Designing a minibinder for the DUF4352 domain-containing protein of Phoenicibacter congonensis

Target sequence: MQDRDIKLGDVEFEDIPENLTNNIVYALTEGKKILETAVHGEGFAPFTAIVAGDQVLMEAYVADDADDAFNTAIEKVNSTEGAVSYAFCYDGFVETEAGERDVVICEGALPGEGTGYAIALPYKSSGNPEKGELEFNFDKELIFLGEAPNFFTE

Starting binder sequence: MVIVVRLEYDFKNGNEVKVEVEVIDPDPPEYKREIVYFSVGGITFLVDIYLFYNEDDDEIEYEYEVYPVDYDL

Computed backbone of the complex, before any changes:
């Protein structure tokens, strides 16, 4: 699961097309909401928000092997007729200067581009999940992680 | 095996929630329960999925329940 091929590359956050940024931020917001609701530490399954026509298709991928979930998400993006973007959101961690951080990660891309992009929303959790007292504290700013594989080219 | 859960929420047609479940590459377990959380439009939904092996048909069958979480707490 942690073997996503995300590289800093030559791109900057401002290079992301606005429509794609909006879908990525939407997916991150939904992942954040799932975590805030899961006060017993339930977590969330990887999911896609696929924009097709005037709809956003929300699908979650449950598998014991994370690679199977990720490969299925790729297949679903490529089998969705009329897809003009996707955001693929999952829970993970990233290495920062202050050490490893828990993050909600979202990868997204447009058809026909050479790369996708990855953005993370860092958080901390505290409290007792057995009592339903788990609390999440999200950073106010997102982290631009860099380039990610574009599912449409795979 | 991958369980794909699609949640559709129709804000304009009565706020209906529709769930579709697909099982890819089934691995016939005797019984398996999966819980999936979705958030759509600021409302989190729990989808509770029960998978079981139907010996008569040699197939994985499923049942599910869906309901909002934190709604009107």
């Amino acid at each position: 699961m942690q073997d996503r091929d995300i590289k800093l590359g030559d791109v900057e956050f401002e290079d992301i097309p606005e429509n794609l940024t909006n879908n990525i931020v939407y997916a991150l917001t939904e992942g954040k909401k799932i975590l805030e609701t899961a006060v017993h530490g339930e977590g969330f399954a990887p999911f896609t928000a696929i924009v097709a026509g005037d709809q956003v298709l929300m699908e979650a991928y449950v598998a014991d092997d994370a690679d199977d979930a990720f490969n299925t998400a790729i297949e679903k993006v490529n089998s969705t007729e009329g897809a003009v973007s996707y955001a693929f959101c999952y829970d993970g961690f990233v290495e920062t200067e202050a050490g490893e951080r828990d993050v909600v990660i979202c990868e997204g891309a447009l058809p026909g581009e050479g790369t996708g992009y990855a953005i993370a929303l860092p958080y901390k959790s505290s409290g007792n999940p057995e009592k339903g007292e788990l609390e999440f504290n999200f950073d106010k700013e997102l982290i631009f992680l860099g380039e990610a594989p574009n599912f449409f080219t795979e | 095996m991958v369980i794909v859960v699609r949640l559709e929420y129709d804000f304009k047609n009565g706020n209906e929630v529709k769930v579709e479940v697909e099982v890819i590459d089934p691995d016939p377990p005797e019984y398996k329960r999966e819980i999936v959380y979705f958030s759509v439009g600021g409302i989190t939904f729990l989808v509770d999925i029960y998978l079981f092996y139907n010996e008569d048909d040699d197939e994985i069958e499923y049942e599910y329940e869906v309901y909002p979480v934190d709604y009107d707490l």

Every structure and binding outcome here is a computer prediction, and none has been measured in an experiment.

Trial 1. Q: Binder F11 sits in a loop and makes no lasting contact with the target. What does F11K do? A: Predicted affinity is about unchanged, so the starting design remains the parent, the best design so far. K11 also stays clear of the target, which probably explains the tolerance. Elsewhere, binder F38 picks up target F47, binder R6 nears the like charge of target K76, and binder T44 loses its hydrogen bond to target T37.

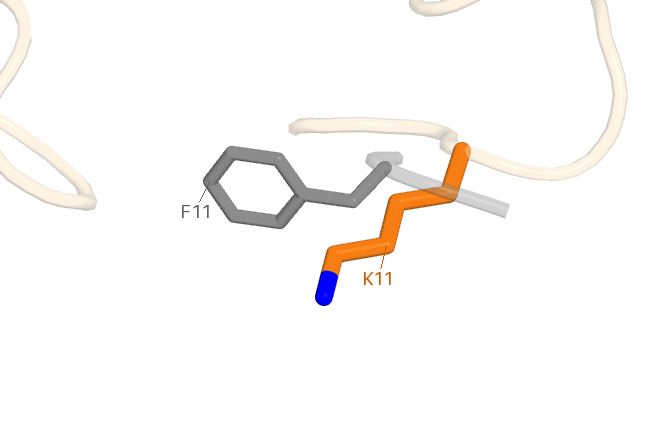
F11K, with no target residue near enough to draw; close-ups show the old side chain in gray, the new in orange and target residues in blue. The close-ups each come from a single predicted structure, whose polar contacts are dashed; the text goes by what most predictions agree on, which may be fewer bonds.

Trial 2. Q: Binder I3, in the first strand, pairs its backbone with target V62, while the backbone of loop residue G41 hydrogen-bonds to target E30. How do I3V and G41L fare together? A: The predicted effect is neutral, and neither is kept. V3 preserves the pairing, as expected of a bond that uses no side chain. L41 gives up the hydrogen bond and only grazes target Y26 and E30.

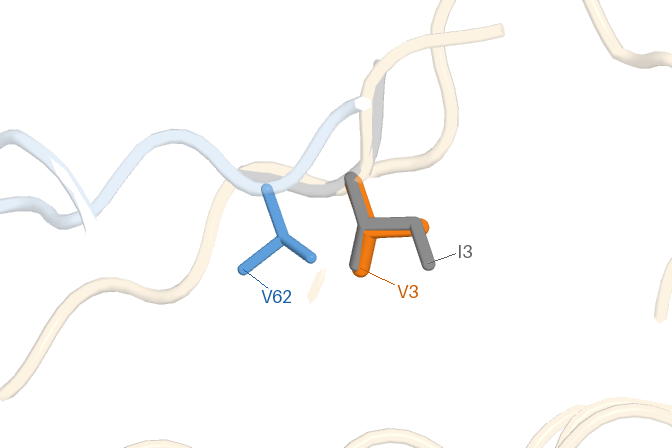
I3V beside target V62.

Trial 3. Q: In the binder's third strand, Y37 rests against target I34 and E42. What follows from Y37I? A: Predicted affinity holds roughly level, and the parent stays. I37 keeps those partners and adds target T37 and A38, while binder T44 reaches target K33. The aromatic ring seems dispensable, yet the added contacts bring no evident gain.

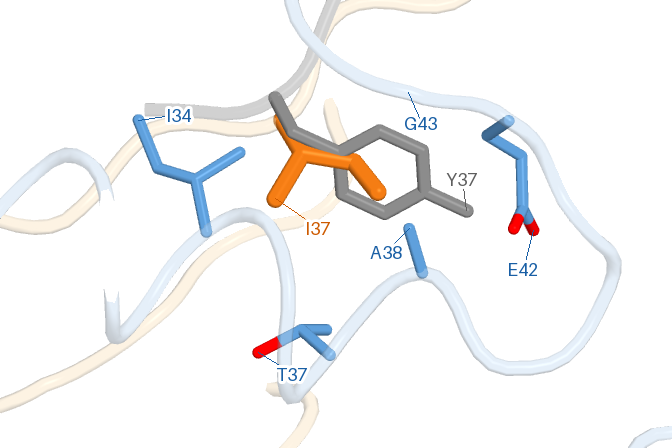
Y37I with target I34, T37, A38, E42 and G43.

Trial 4. Q: Binder F38, also in the third strand, lies against target strand residues M58, E59 and A60, and loop residue D70 has no stable contact. What happens with F38Y and D70K? A: Predicted affinity decreases, and both are dropped. Y38 keeps the packing and hydrogen-bonds to the backbone of target M58 and E59, while K70 stays free. However, hydrogen bonds vanish between binder L7 and target M58, binder G41 and target E30, and binder T44 and target T37. The new hydroxyl may compete with the strand pairing, though D70K could contribute.

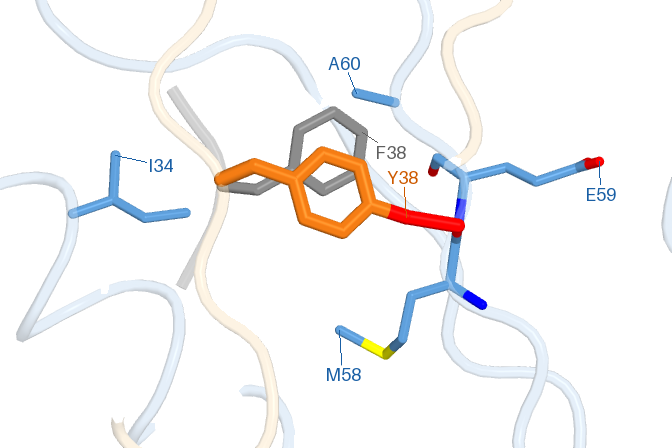
F38Y with target I34, M58, E59 and A60.

Trial 5. Q: Binder I3 pairs with the backbone of target V62, and third-strand E34 touches that same valine while lying near target D64. What comes of I3V with E34I? A: The predicted effect is positive, and this design becomes the parent. V3 keeps the pairing, and binder I34 packs against target V62 without putting a negative charge beside D64. Binder T44 loses its hydrogen bond to target T37. Relief of charge repulsion and a better hydrophobic match make E34I the likelier cause, but it is not tested alone.

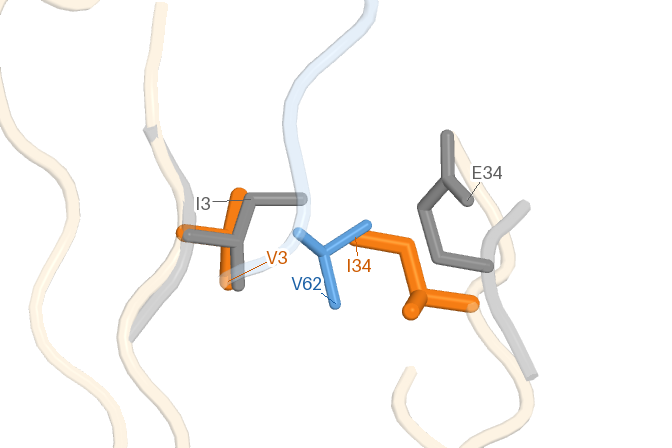
I3V and E34I around target V62.

Trial 6. Q: In the binder's second strand, E22 forms a salt bridge with target K76, and I24 brushes target T72. What do E22Q and I24V do? A: Predicted affinity decreases sharply, and the parent stands. The variant cannot be placed on the target with confidence, so its contacts are unknown. Neutral glutamine cannot form a salt bridge, which is a plausible cause, although the smaller V24 may also matter.

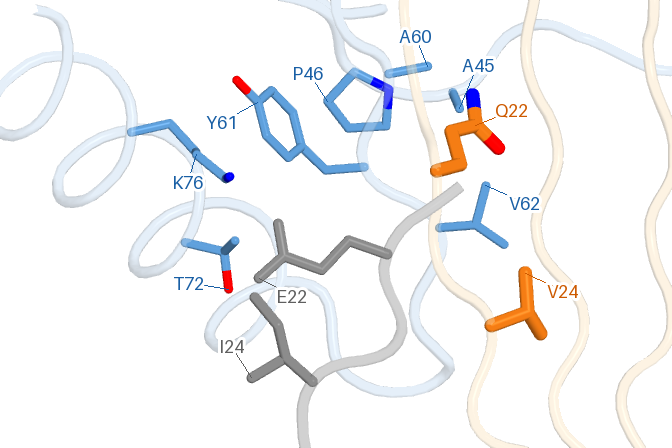
E22Q and I24V laid onto the parent's pose, near target residues including Y61, V62, T72 and K76.

Trial 7. Q: Binder V4, in the first strand, nestles against target E59, Y61 and K76. How does V4Y fare? A: The predicted effect is strongly negative, so valine stays. Y4 touches the same residues and even adds a hydrogen bond to target E59, so the contacts do not explain the loss. Perhaps the site suits a compact, strand-favoring side chain better than a large ring.

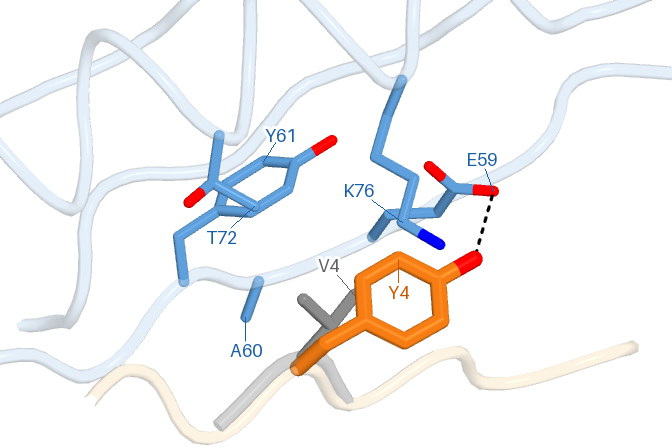
V4Y with target E59, A60, Y61, T72 and K76.

Trial 8. Q: Binder I34 packs against target V62, and binder F38 against target M58, E59 and A60. What results from I34M and F38Y? A: Predicted affinity decreases, and neither is carried forward. M34 scarcely reaches target V62, and Y38 keeps target M58 and A60 but loses E59. Looser packing at either site could be responsible. F38Y has now accompanied a decrease twice, each time with another mutation.

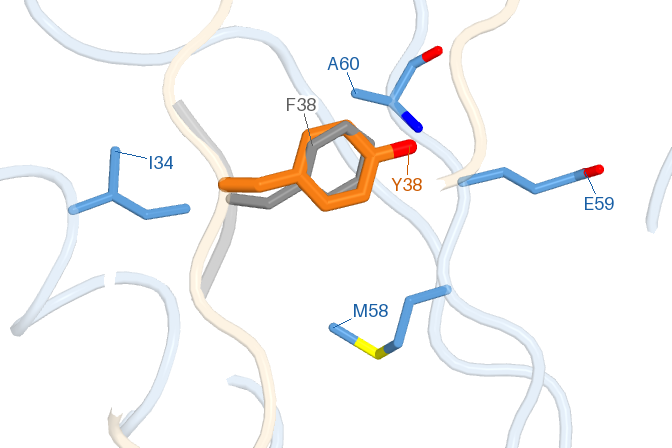
F38Y, from the pair with I34M, beside target I34, M58, E59 and A60.

Trial 9. Q: Neither binder G14, in a loop, nor F45, in the fourth strand, has a steady contact with the target. What do G14P and F45Y change? A: There is little change in predicted affinity, and the parent is retained. Both new residues remain out of contact, which is probably why the pair makes so little difference.

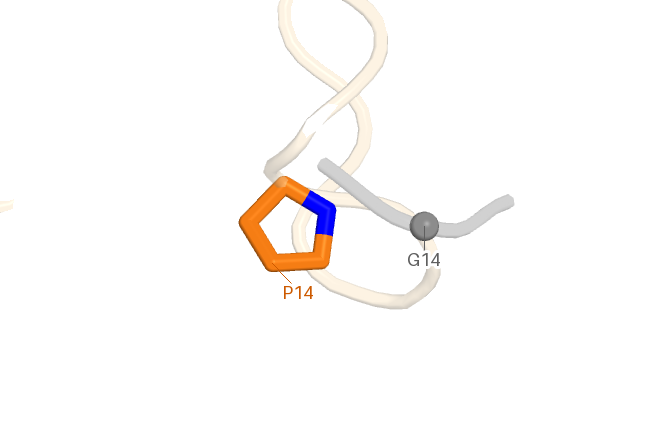
G14P, with the parent laid onto the new pose and no target residue near enough to draw.

Trial 10. Q: Binder F38 lies across target M58, E59 and A60. What does F38M do? A: Predicted affinity increases, making this the new parent. M38 packs against target E59 and A60 but not M58, and binder V36 now meets target V62. This mutation comes alone, so the credit is its own. A flexible, nonpolar chain may fit here more easily than the rigid ring of phenylalanine or tyrosine, letting the neighboring residues settle.

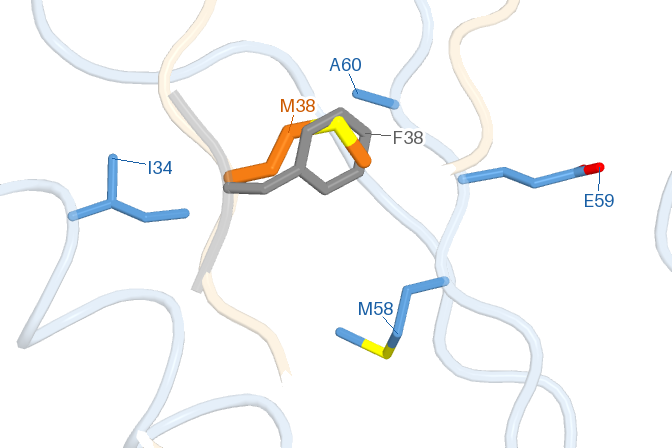
F38M with target I34, M58, E59 and A60.

Trial 11. Q: Binder loop residues F11 and D72 make no persistent contact with the target. What comes of F11K and D72F? A: The predicted effect is negligible, and both are set aside. Neither new side chain engages the target, so the added ring apparently finds no surface to hold.

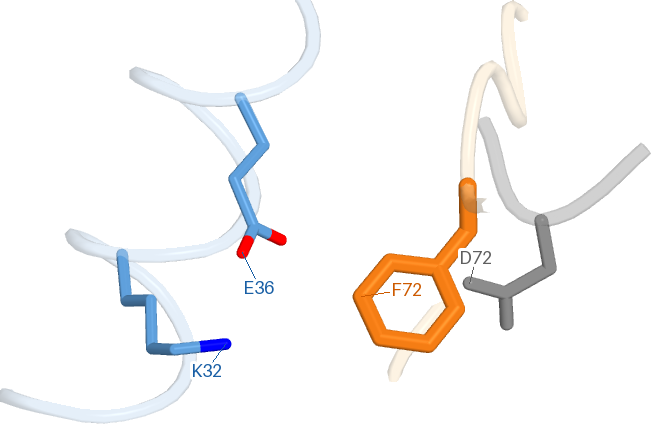
D72F with target K32 and E36.

Trial 12. Q: Binder M38 rests on target E59 and A60. What happens with M38K? A: Predicted affinity decreases steeply, and methionine stays. No reliable binding arrangement emerges. Lysine is long and flexible like methionine, but its charge is probably costly to bury here, even with target E59 nearby.

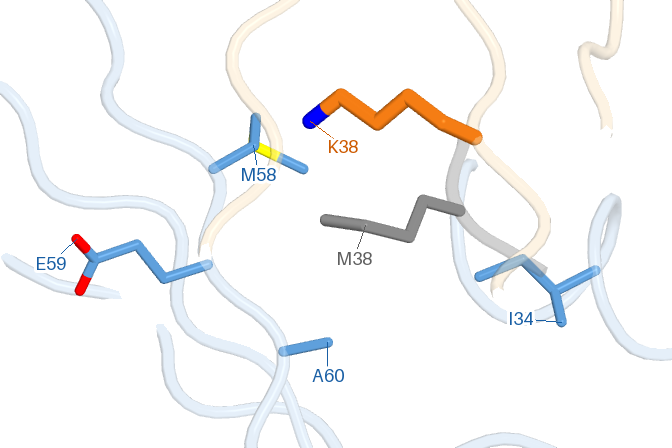
M38K laid onto the parent's pose, with target I34, M58, E59 and A60.

Trial 13. Q: In the binder's fourth strand, T44 packs against target helix residue T37, while Y50 has no lasting contact. How do T44V and Y50D fare? A: The predicted effect is positive, and both enter the parent. V44 packs against target K33 as well as T37, and D50 stays out of contact. The threonine had already lost its hydrogen bond, so trading its hydroxyl for a methyl plausibly improves the fit. An indirect contribution from Y50D cannot be excluded.

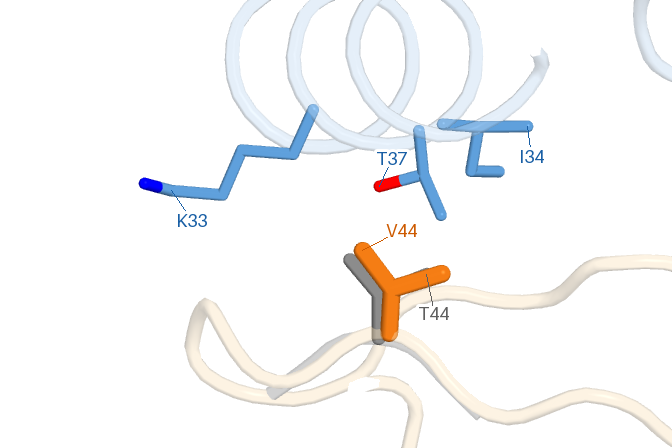
T44V with target K33, I34 and T37.

Trial 14. Q: Binder L7, in the first strand, pairs its backbone with target M58, and third-strand R33 has no stable contact. What follows from L7F and R33Y? A: The predicted effect is heavily negative, and the parent is unchanged. The binder shifts, and neither F7 nor Y33 holds the target. Binder K18 and E20 take over the pairing with target M58, with E20 also touching target L57, while binder V2 leaves target A63, D68 and T72. The added bulk may disturb the original strand alignment, though either mutation could be the cause.

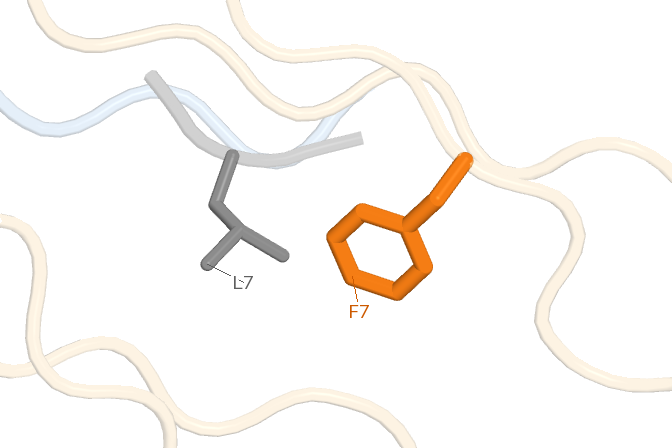
L7F, with the parent laid onto the new pose and no target residue near enough to draw.

Trial 15. Q: Binder L7 pairs with the backbone of target M58, and F11 sits out of contact. What do L7F and F11K do together? A: Predicted affinity decreases, so both are discarded. F7 keeps the pairing and K11 remains free, but binder V36 loses target V62, and binder M38 trades target E59 for F47. Since F11K alone was neutral on an earlier parent, the ring at position 7 is the likelier cause, perhaps by displacing the third strand.

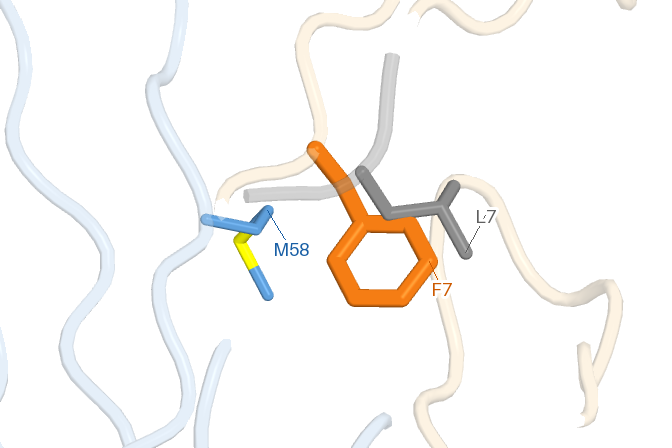
L7F beside target M58.

Trial 16. Q: Binder F11, in a loop, and P68, in the fifth strand, both lack steady contacts with the target. What results from F11K and P68V? A: Predicted affinity stays about the same, and so does the parent. Neither new residue engages the target, and binder Y37 loses its packing against target T37 at no evident cost.

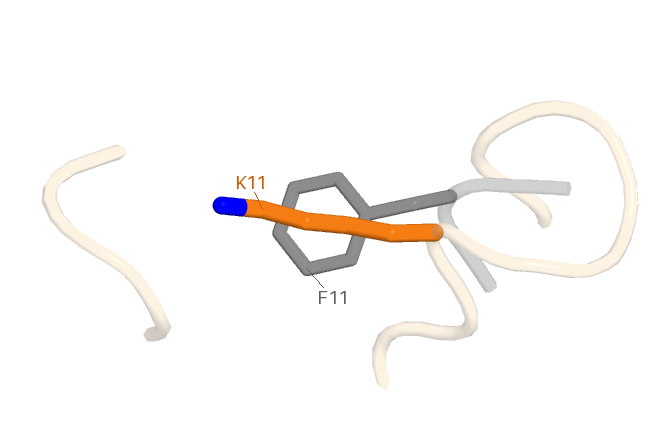
F11K, with no target residue near enough to draw.

The best design overall comes from trial 13 and carries I3V, E34I, F38M, T44V and Y50D. Its predicted affinity is far higher than that of the start, and its interface is modelled with confidence.

Final binder sequence: MVVVVRLEYDFKNGNEVKVEVEVIDPDPPEYKRIIVYMSVGGIVFLVDIDLFYNEDDDEIEYEYEVYPVDYDL

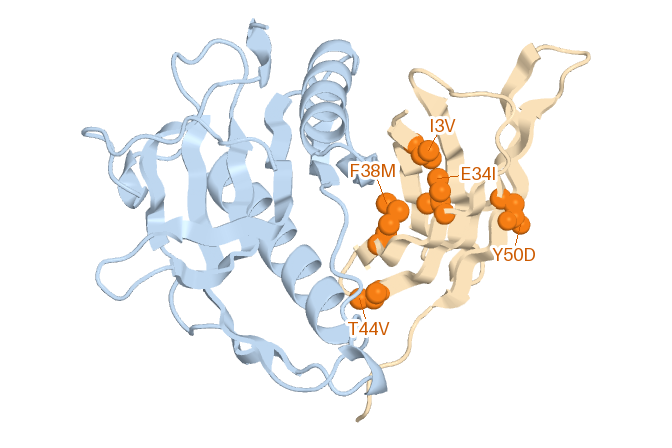
The final complex, with the target in pale blue, the binder in pale orange and the side chains that differ from the start as orange spheres.

What does this target want from a binder? The predictions favor a strand that pairs with the target's own, with binder V3, V5 and L7 bonding through their backbones to target V62, A60 and M58. Small hydrophobic side chains flank this pairing: binder V2 against target Y61, A63, D68 and T72, and binder V4 against target E59 and Y61.

Beside it, the predictions favor nonpolar, nonaromatic side chains: binder I34 and V36 on target V62, M38 on target E59 and A60, V40 on target M58, and V44 on target K33 and T37. Binder position 37 accepts tyrosine or isoleucine. Binder S39 and the backbones of G41 and G42 hydrogen-bond to target E30. Salt bridges join binder R6 to target E59, binder E22 to target K76, and binder K32 to target D64, though only E22 is ever mutated.

The predictions most clearly disfavor tyrosine at binder position 4 and lysine at 38. Paired mutations also argue against phenylalanine at 7, tyrosine at 38, losing the charge at 22, and an acidic residue at 34 beside target D64. Changes away from the interface mostly have little predicted effect, and an extra hydrogen bond does not by itself mean higher predicted affinity.